A nanobody against a DUF6894 domain

The surface covered by this nanobody combined a helix bearing acidic side chains, a neighbouring hydrophobic patch and loops rich in aspartate. It belonged to a DUF6894 domain-containing protein from Mycoplana dimorpha. All structures and binding outcomes described here were predicted by computer, not measured.

Target sequence: MPQYYFAITDNEGSQSPDDAFDLSDDNAAIQQARKTLAEMAVDGLPKDAAHPLAVRVYGPDRDLIAELRLDYSSEIYWSRCKNPPRNPTPGRSR

Starting nanobody: EVQLVESGGGLVQPGGSLRLSCAASGRTFSKYNLAWFRQAPGQEREFVAGISSDGEGTLYADSVRGRFTNSRDNSKNTLYLQMNSLRAEDTAVYYCAASTVRAILRLIREKNLQYWGQGTLVTVSS

In silico complex, binder last:
């Protein structure tokens, strides 16, 4: 079976793609990456914009064939809060 | 809720072979994704091999690919690790572990493994 490699990025950082996964084809590898990304998101959103959730898929030749990313951003409108935190700096998405 | 007990560790010469077993007790063995980890003295615990709950998906650390074969027998509630072409750097305590994560790629991080055995020592020495 062809060998695939995955680099996983979560809130604790990135993992090296040093572990091989035997899968039938590129689509199977991408589906595994999708499943992994979705499950990580269920466990928790990224802590900040500097730490997106991502899975990069590398083919048998170690070439990058896909990158799946989940970016999180929020904007908090403190002006509608009765007692907002002092000097809040909420993140913004474009 | 599974309890895991490793066996089969021992002293072996470089180039030799050894087969580890991990016997599970408790309910629902067939629902867990399973992994082998190892820890050499003074090192962090590192991923060795993973296997999906149905036995059809396997994952190996590059350092062991082609030399180690991970397998499971759900009828016997047992996980195996066949280790061939052993090297001195394979000396470690080997742990089996079980996880409720659904994506087997997540087995490579020990934080995603909920149930652990006590470990079995493998020594590769001339």
């Amino acid at each position: 079976m062809p060998q695939y490699y995955f680099a996983i990025t979560d809130n604790e950082g990135s993992q090296s793609p040093d572990d091989a996964f035997d899968l039938s084809d590129d689509n199977a590898a991408i589906q595994q990456a999708r499943k992994t990304l979705a499950e990580m998101a269920v466990d928790g959103l990224p802590k900040d914009a500097a730490h997106p959730l991502a899975v990069r898929v590398y083919g048998p030749d170690r070439d990058l064939i896909a990158e799946l990313r989940l970016d999180y951003s929020s904007e908090i409108y403190w002006s509608r809060c009765k007692n907002p935190p002092r000097n809040p700096t909420p993140g913004r998405s474009r | 809720e599974v309890q895991l007990v490793e066996s089969g560790g021992g002293l072996v010469q470089p180039g030799g072979s050894l087969r580890l077993s991990c016997a599970a007790s408790g309910r629902t063995f067939s629902k867990y994704n399973l992994a082998w980890f190892r820890q050499a003295p003074g090192q962090e615990r590192e991923f060795v091999a993973g296997i999906s709950s149905d036995g059809e998906g396997t994952l190996y650390a590059d350092s062991v690919r082609g030399r180690f074969t991970n397998s499971r027998d759900n009828s016997k509630n047992t996980l195996y690790l066949q280790m061939n072409s052993l090297r001195a750097e394979d000396t470690a305590v080997y742990y089996c572990a079980a996880s409720t994560v659904r994506a087997i790629l997540r087995l490579i991080r020990e934080k995603n493994l909920q149930y652990w055995g006590q470990g079995t020592l493998v020594t590769v020495s001339s």

Numbering runs sequentially along each chain, without an antibody scheme. At the start, the binder's CDR3 laid L105 against target F6, F21, Q32 and T36, while its R102 and R106 formed salt bridges with the helix. CDR2 and the framework met the loop around target F21. Each variant was made from, and compared with, the best design so far, called the parent.

For L105E, R106K and I108D together, the model expected binding to fall. The binder's L105 had covered the hydrophobic patch, R106 had paired with target E39 and D43, and I108 had rested on target Q15. The variant could not be placed reliably. Acids replacing two hydrophobic residues may have suited this acidic surface poorly, but no swap could be singled out.

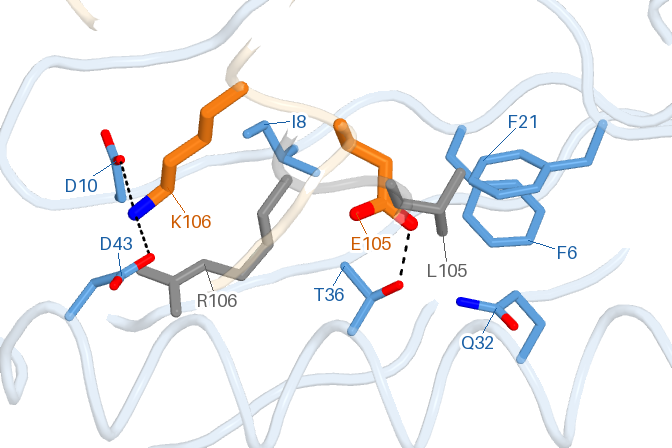
L105E and R106K near target F6, F21 and D43, with old side chains in gray, new ones in orange and target residues in blue. Here and below, any dashes link polar atoms that lie close in one sampled model; only those that persist from model to model count as bonds in the text.

Judged against the parent, the L105S variant's predicted hold was looser, and its position on the target was uncertain. Serine was probably too short to fill the space leucine had occupied beside target F6 and F21.

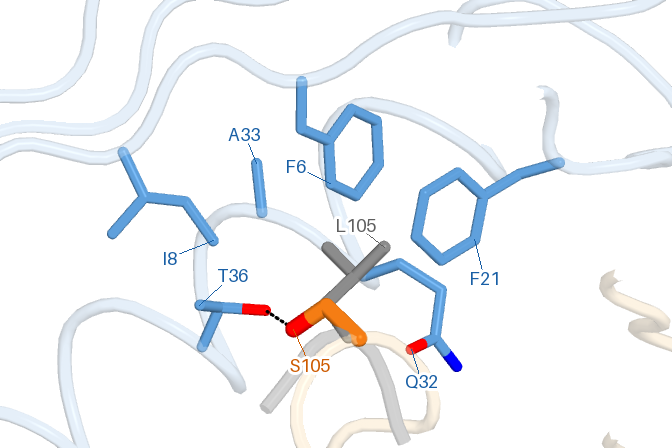
L105S beside target F6, F21, Q32 and T36.

Following R106L, the modelled complex was about equally stable. Leucine still lay against target T36 and E39, but gave up the contact with M40 and the salt bridges to E39 and D43. This parent apparently could spare those charge pairs.

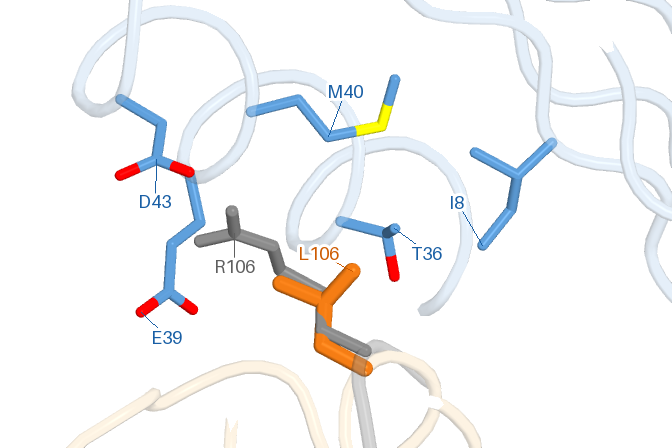
R106L with target T36, E39, M40 and D43.

When L59V, R102H and L105Q were introduced, the predicted complex was far tighter, and this variant became the parent. In CDR2, valine kept leucine's contact with target F21. H102 retained the backbone hydrogen bond to target E39 without arginine's salt bridge. Q105 still met target F6, F21 and T36, and exchanged Q32 for I8. Elsewhere, binder T58 gained a hydrogen bond to target D22, and binder R106 lost its bridge to E39. Glutamine, long and uncharged, may have fitted the partly polar edge of the patch, though the gain belonged to the three swaps jointly.

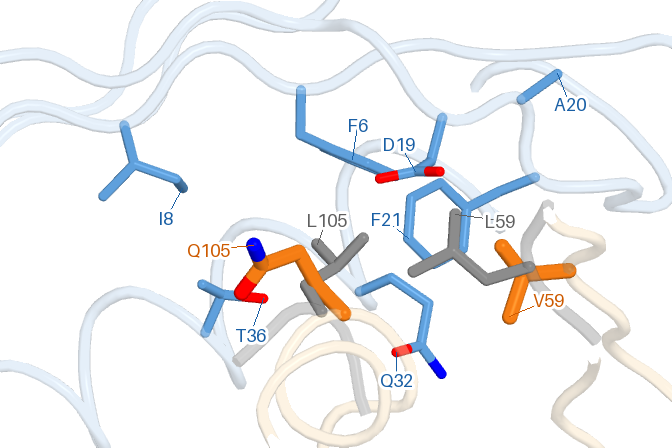
L105Q and L59V near target F6, I8, F21 and T36.

For R106L in this new parent, the model expected binding to fall sharply. Leucine stayed against target E39 but lost the salt bridge to D43. Binder A103 also lost its backbone hydrogen bond to E39, and binder Q105 shifted from target I8 toward Q32. A swap tolerated earlier was now costly, perhaps because, with R102 gone, R106 supplied the remaining charge pair to the helix.

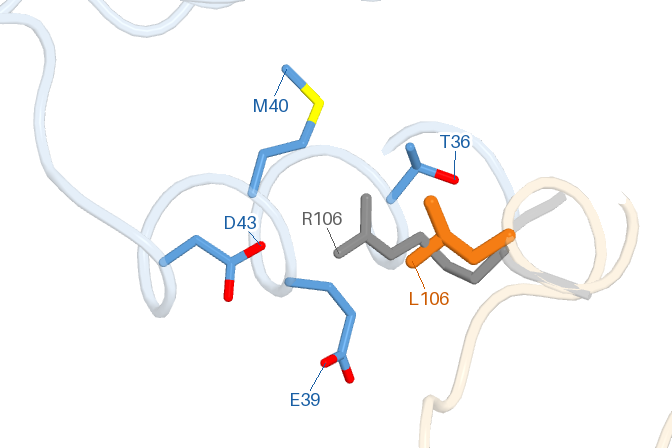
R106L beside target E39 and D43.

Against the parent, the variant with I104S, Q105L and Q114D had a far looser predicted hold and no dependable placement. Binder I104 had touched target F21 and Q32, with a backbone hydrogen bond to Q32, and Q105 had occupied the patch. Binder Q114 had made no consistent contact. Disturbing the two adjacent contact residues seemed the likelier cause.

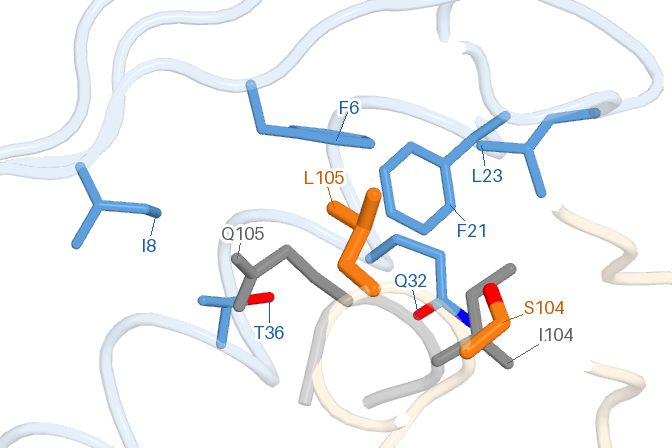
Q105L and I104S, laid onto the parent's pose, near target F6, I8, F21 and Q32.

Following I104S alone, the modelled complex was much less stable, again without a reliable pose. This swap was therefore sufficient for a large loss. Serine could in principle keep the backbone hydrogen bond, so the missing hydrophobic bulk against target F21 was the more plausible explanation.

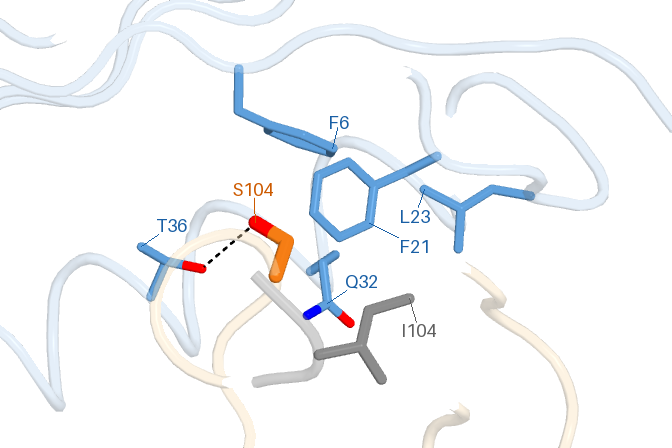
I104S near target F21 and Q32.

When V59L, I108H and K111N were introduced, the predicted complex was far weaker and its arrangement unclear. Binder V59 and I108 had both leaned on target F21, while K111 had only grazed target E12. Altering two neighbours of the same aromatic ring may have spoiled its fit, although leucine at 59 had reached that ring in the starting design.

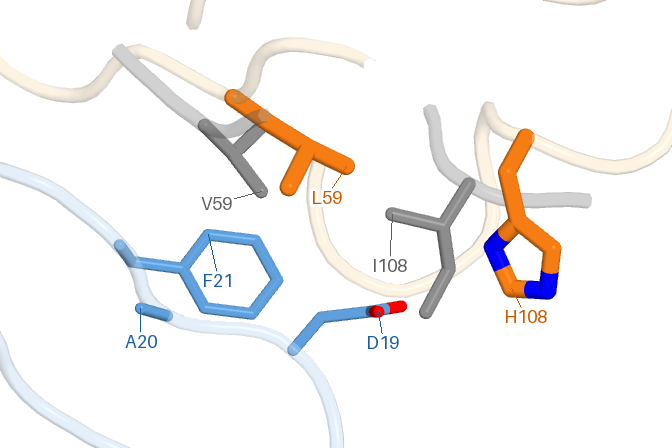
V59L and I108H around target D19, A20 and F21.

For R106Y, the model expected a steep fall in binding. Tyrosine lay against target E39 but could not replace the salt bridge to D43. Binder Q105 traded its packing on target I8 and T36 for a hydrogen bond to T36, and binder R65 lost its packing on target A20. As with leucine, bulk without charge appeared insufficient in this parent.

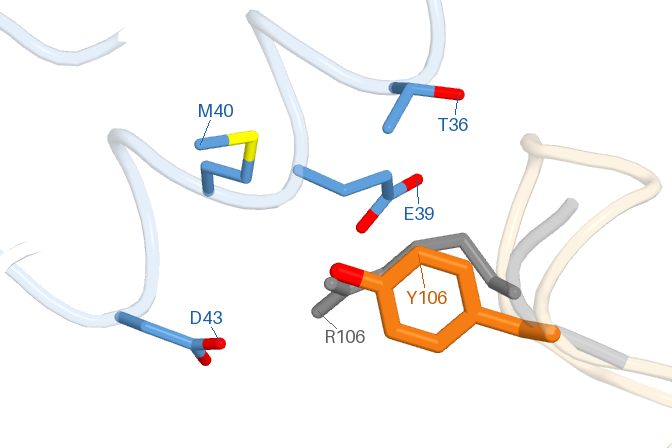
R106Y with target T36, E39, M40 and D43.

Compared with the parent, the variant carrying E56H, V59T and A103Y had a much looser predicted grip, with no trustworthy pose. Binder E56 had merely brushed target M1 and D22, V59 had touched F21, and A103 had sat against K35 and T36 on the helix. Tyrosine may have been too large for that seat, though the other swaps could have contributed.

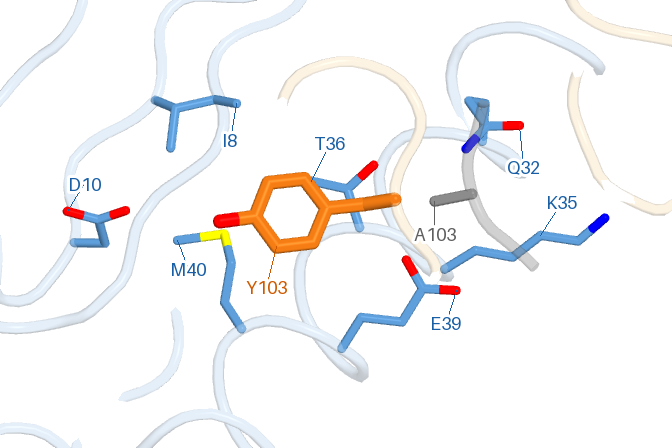
A103Y near target K35, T36 and E39.

Following T58N, the modelled complex was about as stable as the parent, which was retained. Asparagine kept the backbone-to-backbone hydrogen bond with target D22 but lost threonine's additional bond to that residue. The main-chain pairing therefore seemed to matter more than the side chain.

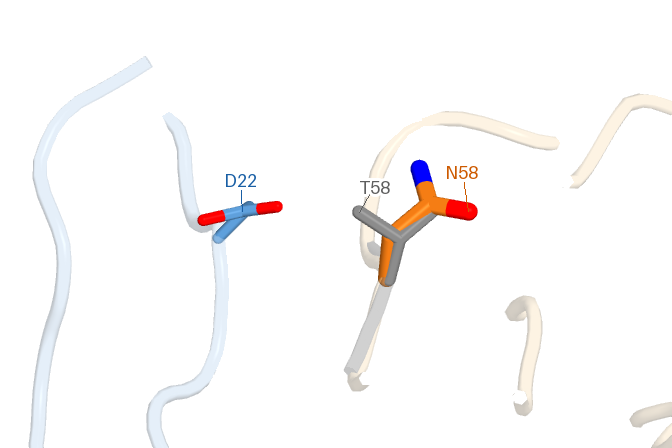
T58N beside target D22.

When A103V, I104S and Q105I were introduced, the predicted complex was much weaker and could not be positioned with confidence. These binder residues had spanned the target's helix and hydrophobic patch. Since I104S had caused a large loss by itself, little could be learned about the other two swaps.

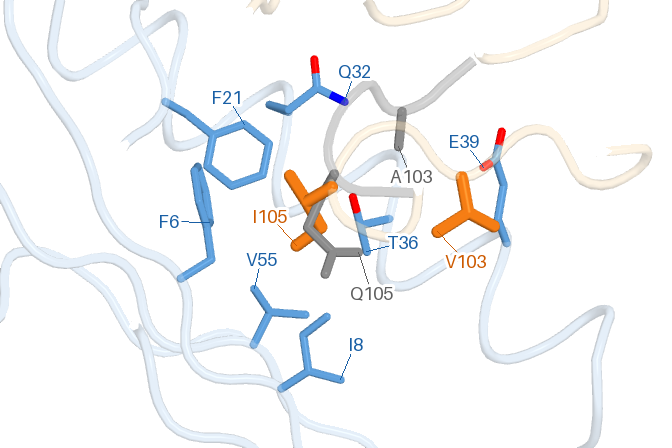
Q105I and A103V near target F6, I8, F21 and T36.

For A103M, Q105E and I108S, the model expected binding to drop greatly. M103 touched target T36, E39 and M40, losing alanine's contact with K35 and its backbone bond to E39. E105 kept glutamine's contacts and added a hydrogen bond to T36. S108 left target F21 to bond with D19. Binder D54 gained a salt bridge to target K35, but binder H102 and I104 lost their backbone bonds to the helix. The new contacts apparently did not make up for a displaced CDR3 backbone or an acid beside aromatic rings.

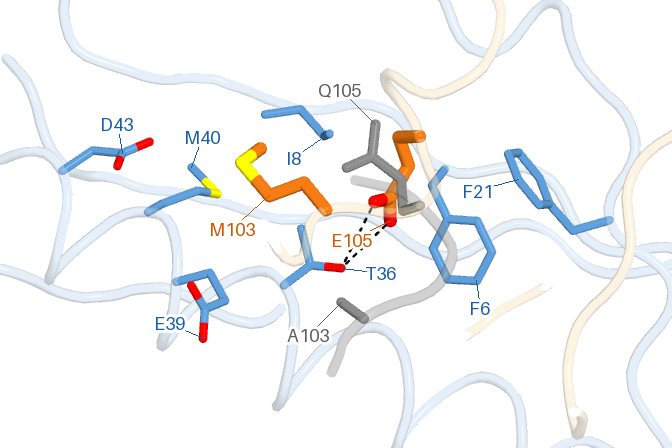
Q105E and A103M with target F6, F21, T36, E39 and M40.

Judged against the parent, the variant with V59Y, H102D and R106V had a far looser predicted hold and no settled placement. The old residues had supplied packing on target F21, a backbone bond to E39 and the salt bridge to D43, respectively. Adding an acid while removing a base probably disfavored the acidic helix, and tyrosine may have crowded F21.

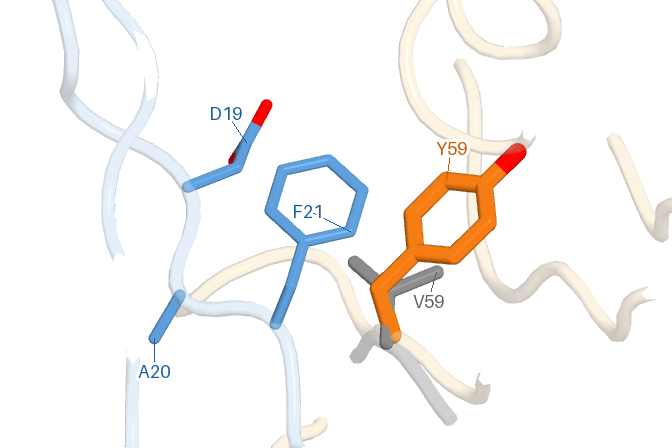
V59Y near target D19, A20 and F21.

Following G57F, A103E and R106T, the modelled complex was far less stable, and its geometry was uncertain. Binder G57 had lain just within reach of target D22 and L23. The swaps enlarged that residue, put an acid where A103 had bonded to target E39, and removed the partner of target D43. Any of these could have hurt.

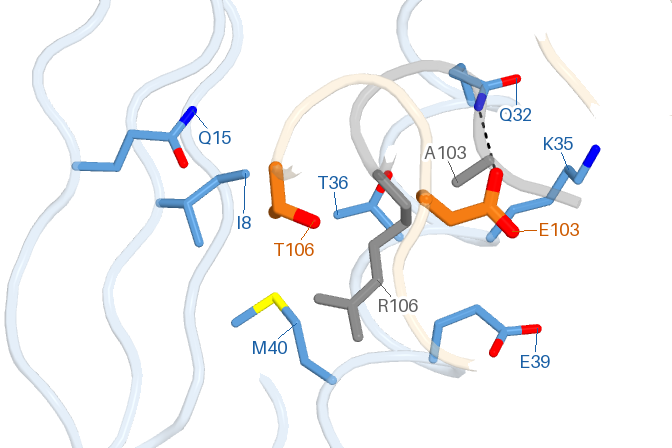
A103E and R106T near target K35, T36 and E39.

When V101L was introduced, the predicted complex was tighter, and this variant became the parent. Valine had scarcely reached target E39, whereas leucine packed against it. The extra carbon probably let it cover the nonpolar stem of the glutamate.

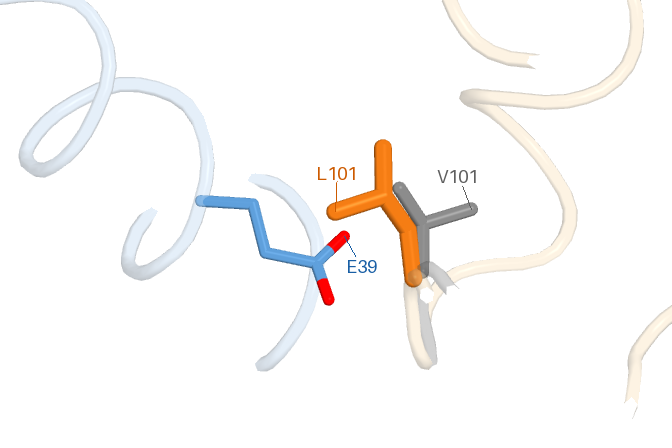
V101L beside target E39.

For R106K, the model expected binding to fall. Lysine kept both the packing on target E39 and the salt bridge to D43, while binder R109 lost a hydrogen bond to target Q15. The local contacts did not explain the decline, but charge alone seemed not to replace arginine, with its broader, flat guanidinium group.

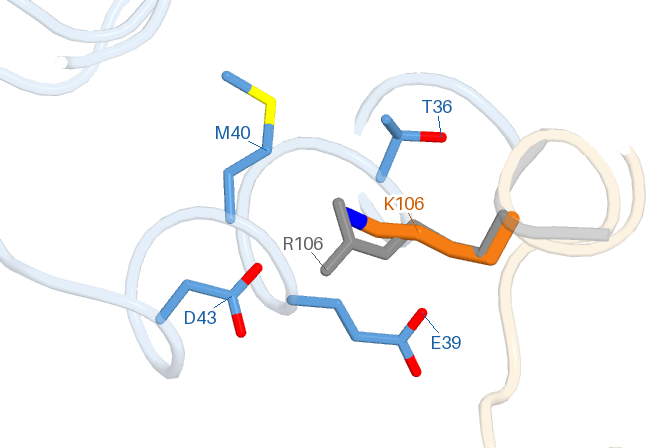
R106K with target T36, E39, M40 and D43.

The best design overall carried L59V, V101L, R102H and L105Q. Its interface was modelled with confidence, and it was predicted to bind far better than the start.

Final nanobody: EVQLVESGGGLVQPGGSLRLSCAASGRTFSKYNLAWFRQAPGQEREFVAGISSDGEGTVYADSVRGRFTNSRDNSKNTLYLQMNSLRAEDTAVYYCAASTLHAIQRLIREKNLQYWGQGTLVTVSS

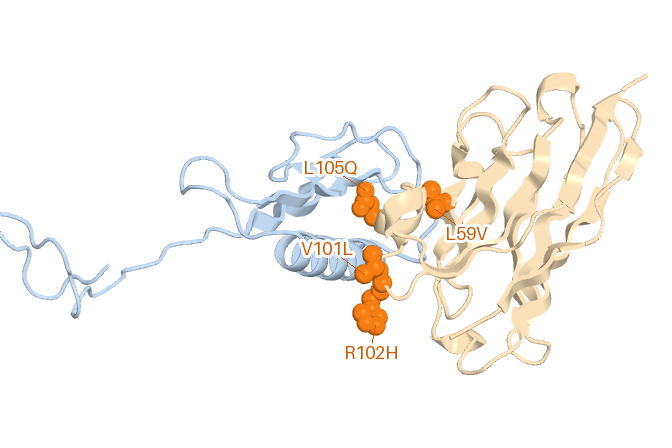
The final complex, with the target in pale blue, the binder in pale orange and side chains that differ from the start as orange spheres.

Against this target, the predictions favored hydrophobic cover for target F21, most clearly from isoleucine at binder 104, alongside V59 and I108. At binder 105 they favored a side chain long enough to reach the patch around target F6, with glutamine in the best design. Along the helix, they favored leucine at binder 101 against target E39, arginine at 106 to pair with target D43 once 102 was histidine, and backbone hydrogen bonds from binder 102 through 104. Binder 58 paired with target D22 through its backbone and accepted threonine or asparagine. The swaps to avoid were serine at 104 or 105 and, with H102 present, leucine, tyrosine or lysine at 106. Larger residues at 103 and added acids in CDR3 also accompanied predicted losses, though only in combination with other swaps.